Researcher: The target is a YwpF-like protein from Bacillaceae.

Target sequence: MKTFRLVSIQLLLMQQDKINTRIVPLKEGLIINREETDKSWLIEAVVPTDDKEFFQEKQDRKETVVLEVIITDRNNEPAMMTGTVRDTIMLEDSISVMIDAKMAASKDDVSNLILEGVIEDGYTGDALLKEFSDRKEDHVRWSKKLAERIYNELPV

Starting minibinder: GESEESEEERREERKKLVEVLEELMEVVLESIEDPEVAERVRRVFEEAIEKIRNGPNVRPVLREFLLNQIVSEYLSEDAIILLIQMMAQLN

Predicted starting complex, target first:
């Protein structure tokens, strides 16, 4: 098991067929990698008390949420995950939220998502390569598309 | 009053945490074949235990303990979850 600093966490939420970002102010956090069989992660996030009802509701409904996290160093690339809230514990001035998480997509999955979009939009030849590269650098754009796909594929 | 009861409760929980850490240390050290690695792991455990016994700063100490890459390699998932839950209760 390897434990890392969780530097930031935000949620990509499906609301009326649109992805909206909920930034979660993170007081401190841990993320633990179970490197072996199922590549699952455990997240502990200390967040403001104002977010208590939000996380408690996600826990109670056993909802899967799409997460975007930065691990170890704030300059690292964001990682996209799916997660379910395991526990919400009241602290003095904050709450501790425990989330069971899994990686949402491989590098190949992201590349395929971007390539599919570029081809669908009619790009070919050198223009295709340029557009693919541009979209790959646009994290906000492809992460929202990935989140949409994930939510649309979840069981009802 | 309430302040005295809260302090007593925190002291009892801190004592339980020390007992848990001491038990985990024994189990972990039995699984380590390399005596130099075992000694490094023992020092990390003992330093954390001492800091928890002597001070009010349980959560930062446990956080640094769990972030220690030498120790976290030998902890089971159940142990890590237990320590995180105890860390949340002792705030």
């Amino acid at each position: 098991m390897k434990t890392f600093r969780l530097v930031s966490i935000q949620l990509l939420l499906m609301q009326q067929d649109k992805i909206n970002t909920r930034i979660v102010p993170l007081k401190e956090g841990l993320i633990i990698n179970r490197e072996e069989t199922d590549k699952s992660w455990l997240i502990e996030a200390v967040v403001p008390t104002d977010d208590k009802e939000f996380f408690q509701e996600k826990q109670d409904r056993k909802e899967t949420v799409v997460l975007e996290v930065i691990i170890t160093d704030r300059n690292n690339e964001p990682a996209m995950m799916t997660g379910t809230v395991r526990d919400t514990i009241m602290l003095e001035d904050s709450i501790s939220v425990m989330i069971d998480a899994k990686m949402a997509a491989s590098k190949d999955d992201v590349s395929n998502l971007i390539l599919e979009g570029v081809i669908e939009d009619g790009y070919t030849g050198d223009a295709l390569l340029k557009e693919f590269s541009d979209r790959k650098e646009d994290h906000v754009r492809w992460s929202k598309k990935l989140a949409e796909r994930i939510y649309n594929e979840l069981p009802v | 009053g309430e302040s005295e009861e809260s302090e007593e409760e925190r002291r009892e929980e801190r004592k339980k945490l020390v007992e848990v850490l001491e038990e985990l240390m024994e189990v972990v050290l039995e699984s380590i074949e390399d005596p130099e690695v075992a000694e490094r792991v023992r020092r990390v455990f003992e330093e954390a235990i001492e800091k928890i016994r002597n001070g009010p700063n349980v959560r930062p100490v446990l956080r640094e303990f769990l972030l220690n890459q030498i120790v976290s390699e030998y902890l089971s998932e159940d142990a890590i979850i237990l320590l995180i839950q105890m860390m949340a209760q002792l705030n």

Modeller: All structures and outcomes here are computed predictions, with no lab measurement behind them.

Researcher: Tell me what R59Y, in binder helix 3, does to affinity for the target.

Modeller: Lowers it, in the prediction. R59 forms salt bridges with target E28 and E44. Tyrosine hydrogen-bonds to E44 and rests against target V46, but this acidic patch probably prefers a positive charge.

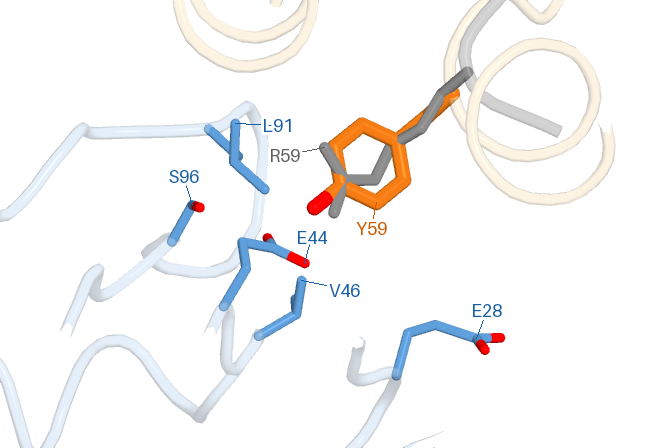
R59Y near target E28, E44 and V46, with the old side chain gray, the new one orange and target residues blue. Dashes in these pictures mark polar contacts in a single prediction; a bond that most other predictions lack is treated as absent in the text.

Researcher: Classify the effect of A88Y, in helix 5: enhancing, neutral or detrimental?

Modeller: Predicted neutral. Alanine touches target I89, while tyrosine also reaches L91 and S96 and hydrogen-bonds to E44. Binder R59 loses its salt bridges as R63 gains one to target E44, so gains and losses may cancel.

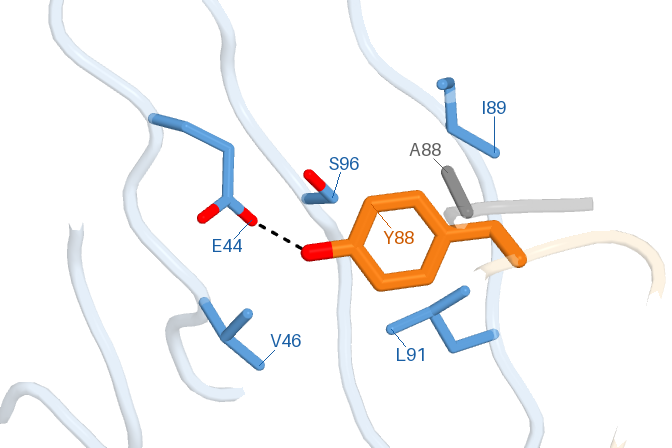
A88Y with target E44, I89, L91 and S96.

Researcher: Would swapping the parent sequence for the S72L variant improve our hit?

Modeller: No, a predicted setback. In helix 4, serine grazes target M1, K2 and T3, whereas leucine settles against T3. Binder I80 loses target I32, but I84 picks it up, so the contacts leave the drop unexplained.

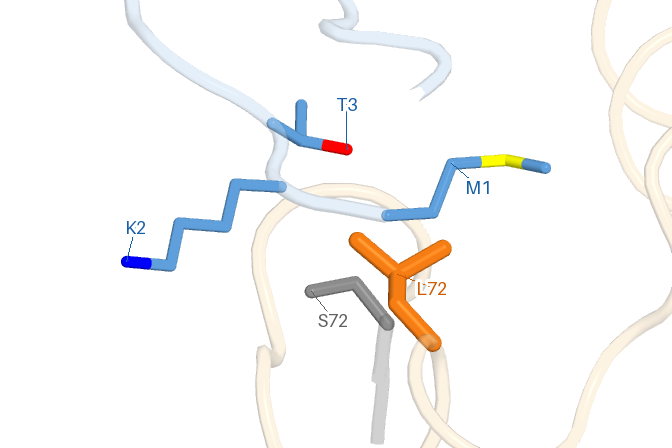
S72L beside target M1, K2 and T3.

Researcher: What do R63H, L66M and L75W together do to affinity?

Modeller: They lower the computed affinity. In helix 3, H63 still touches target E28 and L30 but lacks arginine's hydrogen bond to the G29 backbone. M66 trades a backbone hydrogen bond to target T3 for contact with L30. Loop residue 75 only skims target M1 either way. The lost hydrogen bonds are plausible causes.

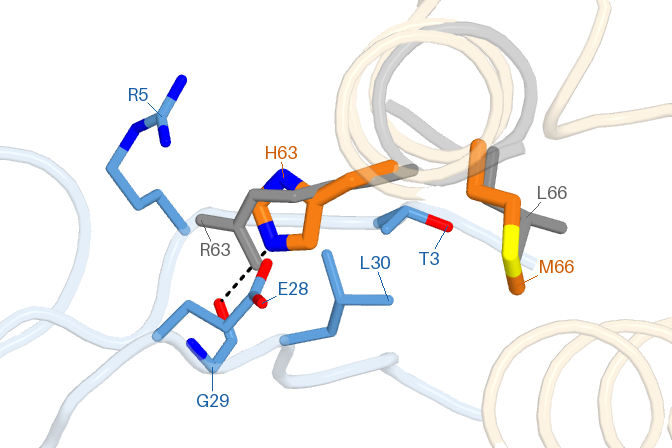
R63H and L66M with target T3, E28, G29 and L30.

Researcher: How would you classify M87K, in helix 5?

Modeller: Enhancing, as modelled. Methionine hardly reaches target L30 and E44, while lysine forms salt bridges with E28 and E44. Binder R59 gives up E44 but keeps E28. Adding positive charge beside these glutamates likely explains the gain, and M87K enters the parent sequence.

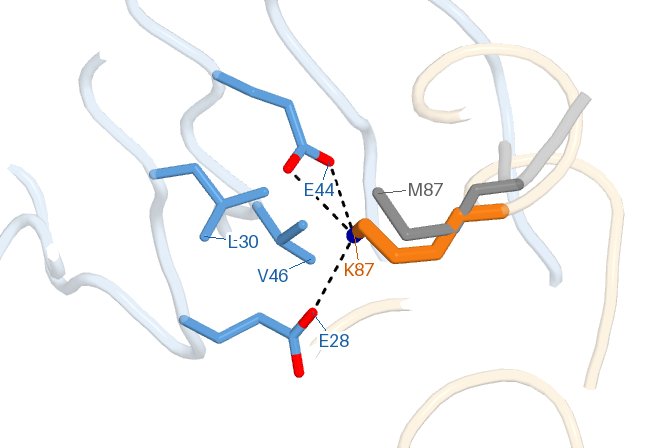
M87K with target E28, L30 and E44.

Researcher: Would a variant with S72M, E77D and Q85R improve on that?

Modeller: No, a lateral change in the prediction. M72 reaches target I32. In helix 5, the shorter D77 keeps the salt bridge to target R34 but loses R86. R85 retains glutamine's contact with target I89 and pairs with D87, though near the positive R86. Binder E73 loses its backbone hydrogen bond to target M1. These shifts may balance, and the parent sequence stays.

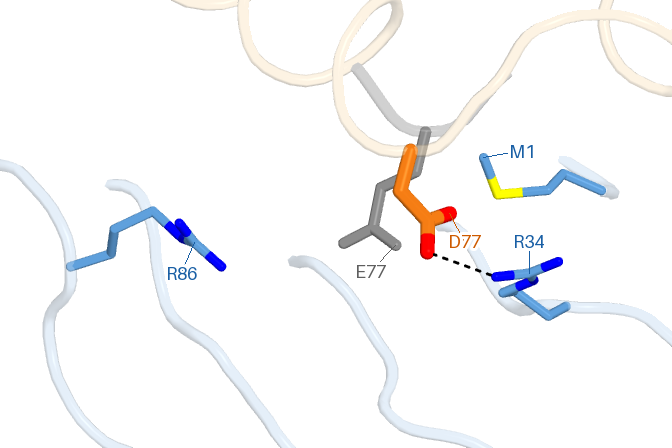
E77D with target M1, R34 and R86.

Researcher: Tell me what S6E, S76T and E77D do to affinity.

Modeller: They leave predicted affinity about unchanged. Position 6, in helix 1, has no lasting target contact, and loop residue 76 remains peripheral. D77 again keeps target R34 and loses R86. Its backbone hydrogen-bonds to target E36, although their charges match. A shorter acid seems tolerable here.

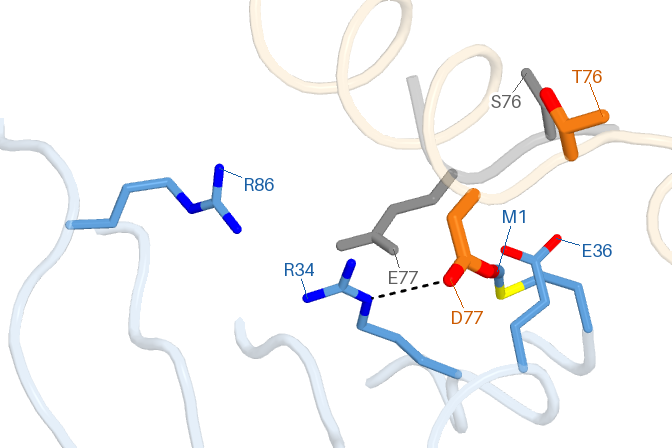
E77D and S76T with target M1, R34, E36 and R86.

Researcher: Are E77R, I81L and Q89N, all in helix 5, enhancing, neutral or detrimental together?

Modeller: Strongly detrimental, by prediction. R77 gains a salt bridge to target D100 but puts positive charge beside R34 and R86, glutamate's former partners. L81 keeps target L42 and exchanges M98 for R86, while binder residue 89 stays marginal. Charge reversal is the likeliest cause, though it is not isolated.

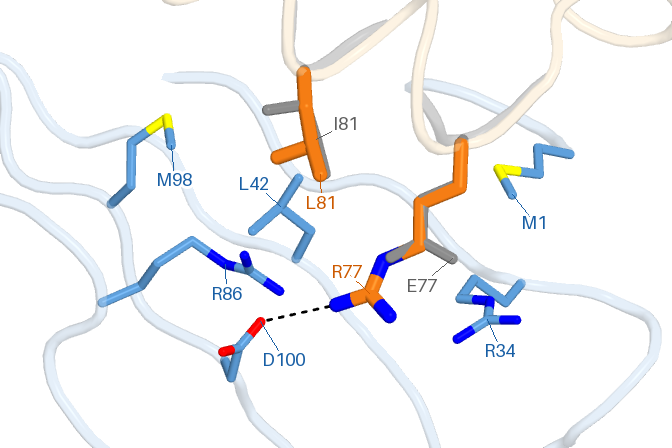
E77R and I81L with target R34, L42, R86, M98 and D100.

Researcher: Would switching to Q69N, E73A and Q85R improve our hit?

Modeller: Yes, a predicted improvement. In helix 4, N69 keeps glutamine's hydrogen bond to the target T3 backbone and adds contact with K2. A73 preserves the backbone hydrogen bond to target M1, which binder S72 now also bonds to. R85 adds a salt bridge to target D87. Q85R also appeared in a neutral variant, so it cannot claim the credit alone. All three join the parent sequence.

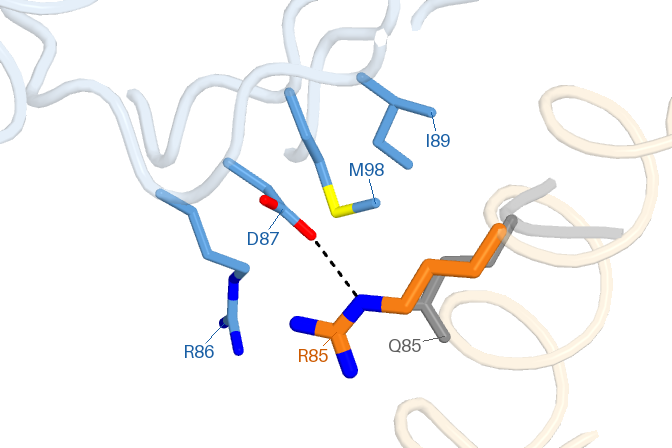
Q85R with target R86, D87 and I89.

Researcher: What does L75A do to affinity?

Modeller: Lowers it, according to the model. Both side chains merely brush target M1, yet binder A73 loses its backbone bond to M1 and I80 loses target I32. Leucine may support the loop that positions its neighbours.

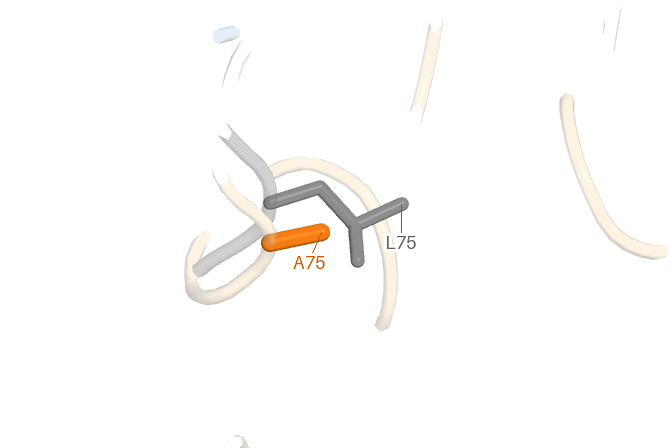
L75A, with no target residue close enough to draw.

Researcher: Classify R59Y, N69L and S76W in combination.

Modeller: Severely detrimental in the prediction, with no reliable placement of the binder, so the new contacts are unknown. The mutations remove the charge facing target E28, replace the amide near the T3 backbone and add bulk to the loop near M1. R59Y was unfavorable alone, but its share here is uncertain.

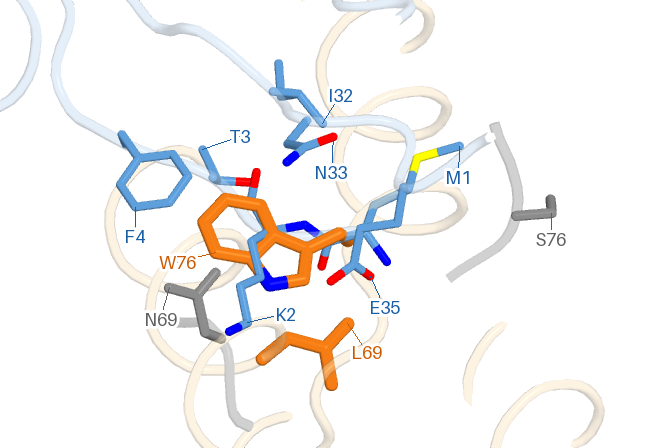
S76W and N69L, laid onto the parent sequence's pose, near target M1, K2, T3 and I32.

Researcher: Would the R59Q, E77G and I80T variant be an improvement?

Modeller: No, a large predicted setback, and the binder sits differently. Q59 loses the salt bridge to target E28, and G77 loses those to R34 and R86. In helix 5, the polar T80 abandons isoleucine's contacts with target M1 and I32. Removing charged and hydrophobic anchors together probably dislodges the binder.

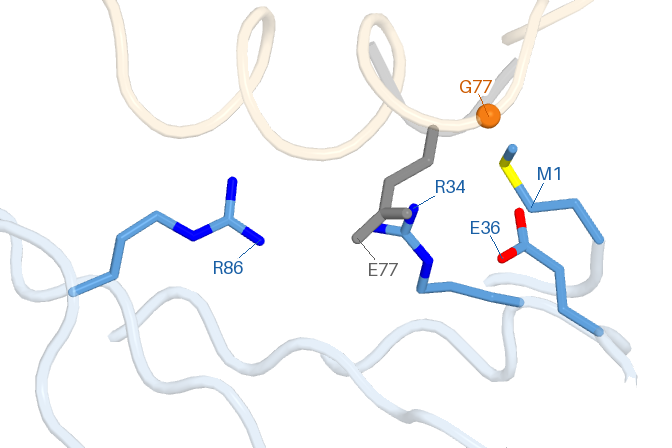
E77G with target M1, R34 and R86.

Researcher: Tell me what R59P, S72Y and I80V do to affinity.

Modeller: They lower predicted affinity sharply. Proline loses target E28 and may distort helix 3. Y72 lies against target M1 and K2, but the hydrogen bonds from binder residues 72 and 73 to the M1 backbone disappear. V80 keeps target M1 and loses I32. The blame cannot be assigned to one mutation.

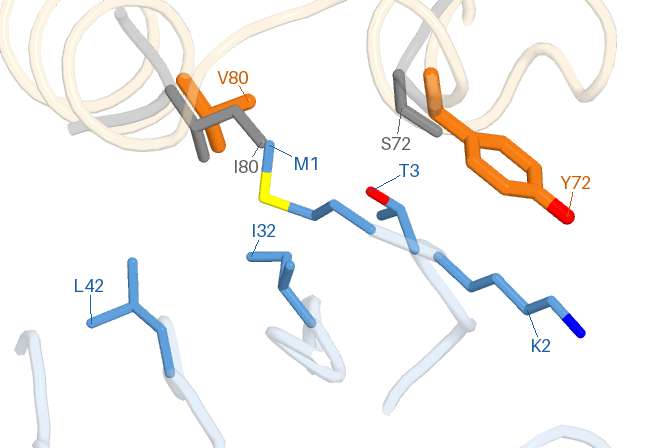
S72Y and I80V with target M1, K2, T3 and I32.

Researcher: Where do L67S, S72D and R85H together fall: enhancing, neutral or detrimental?

Modeller: Highly detrimental, as computed, and no trustworthy binding arrangement emerges. In the parent sequence, L67 in helix 3 nestles against target T3, F4, R5 and L30, S72 bonds to the M1 backbone, and R85 pairs with D87. Small, polar serine is unlikely to fill leucine's place, though the other mutations may contribute.

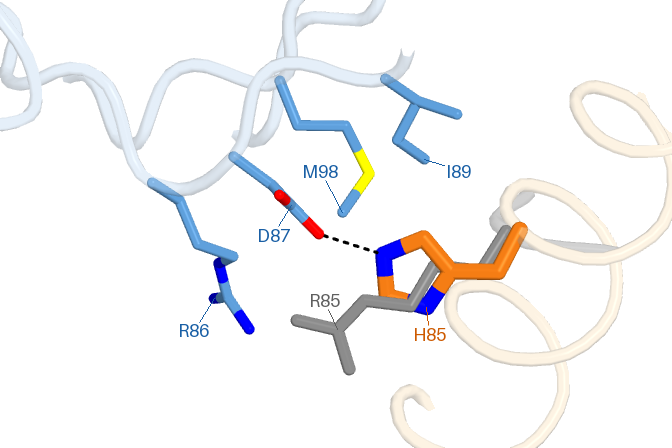
R85H with target R86, D87 and I89.

Researcher: Would V44T, in binder helix 2, improve our hit?

Modeller: No, the model gives a lateral change. Neither valine nor the similarly shaped threonine stays in touch with the target.

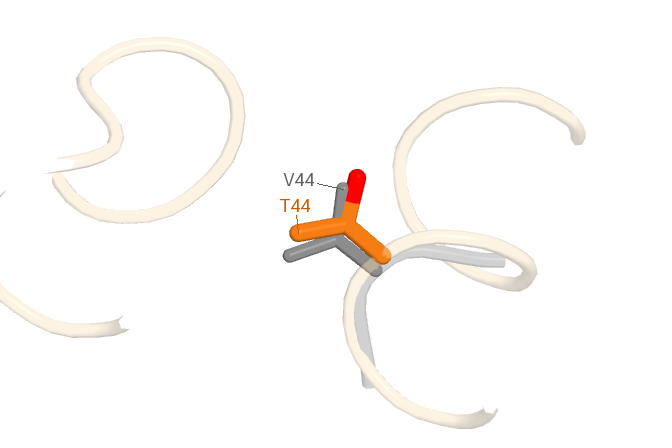
V44T, with no target residue within drawing range.

Researcher: What do S72M, I80V and I84L do to affinity?

Modeller: They raise the predicted affinity. M72 lies against target M1 and makes a backbone hydrogen bond to it, while binder A73 loses its own. V80 keeps target M1 but releases I32. In helix 5, L84 retains target E44 and M98 and adds L42. S72M and I80V each appeared in variants that brought no gain, so the combination may fit this hydrophobic surface better, or I84L may matter most. All three are carried forward.

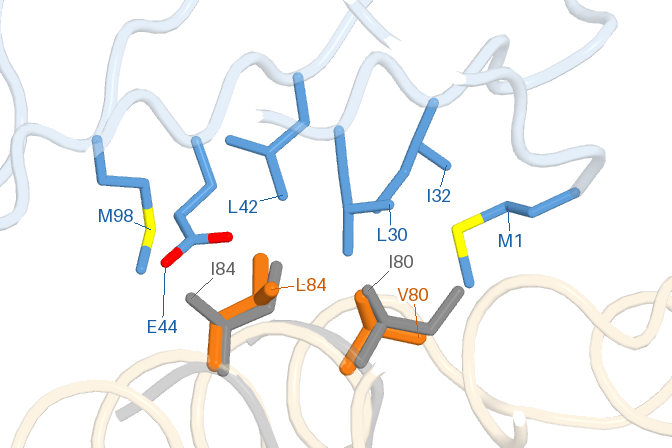
I84L and I80V with target M1, I32, L42, E44 and M98.

Researcher: Classify the effect of E46D, in helix 2.

Modeller: Neutral, in the prediction. The charge is conserved, and neither residue makes persistent contact with the target, so the parent sequence stands.

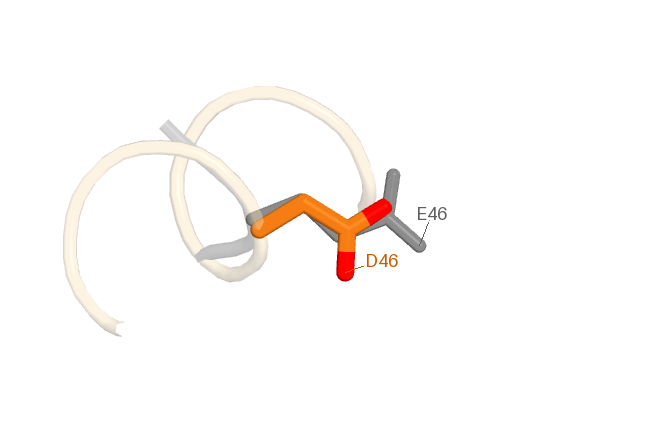
E46D, with no target residue near enough to show.

Researcher: Which design is best overall?

Modeller: The one carrying Q69N, S72M, E73A, I80V, I84L, Q85R and M87K. It is predicted to bind far better than the start, with a confidently modelled interface.

Its sequence: GESEESEEERREERKKLVEVLEELMEVVLESIEDPEVAERVRRVFEEAIEKIRNGPNVRPVLREFLLNNIVMAYLSEDAVILLLRMKAQLN

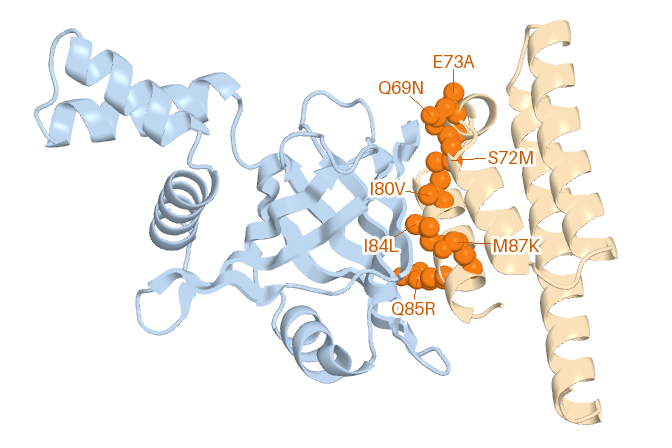
The whole final complex, target pale blue and binder pale orange, with side chains that differ from the start as orange spheres.

Researcher: What does this target want from a binder?

Modeller: The predictions favor matched charges around hydrophobic contacts. Binder K87 meets target E28 and E44, an acid at binder position 77 faces target R34 and R86, and binder R85 pairs with target D87.

Nonpolar side chains suit binder position 67, against target F4 and L30, positions 72 and 80 against M1, and positions 81 and 84 over the L42 and M98 surface. Binder R63, L66, N69 and M72 supply hydrogen bonds around target G29, T3 and M1.

The predictions favor keeping binder R59 and L75 and avoiding leucine at 72. With less certainty, since these mutations came in groups, they also argue against positive charge or glycine at 77 and small polar residues at 67 or 80.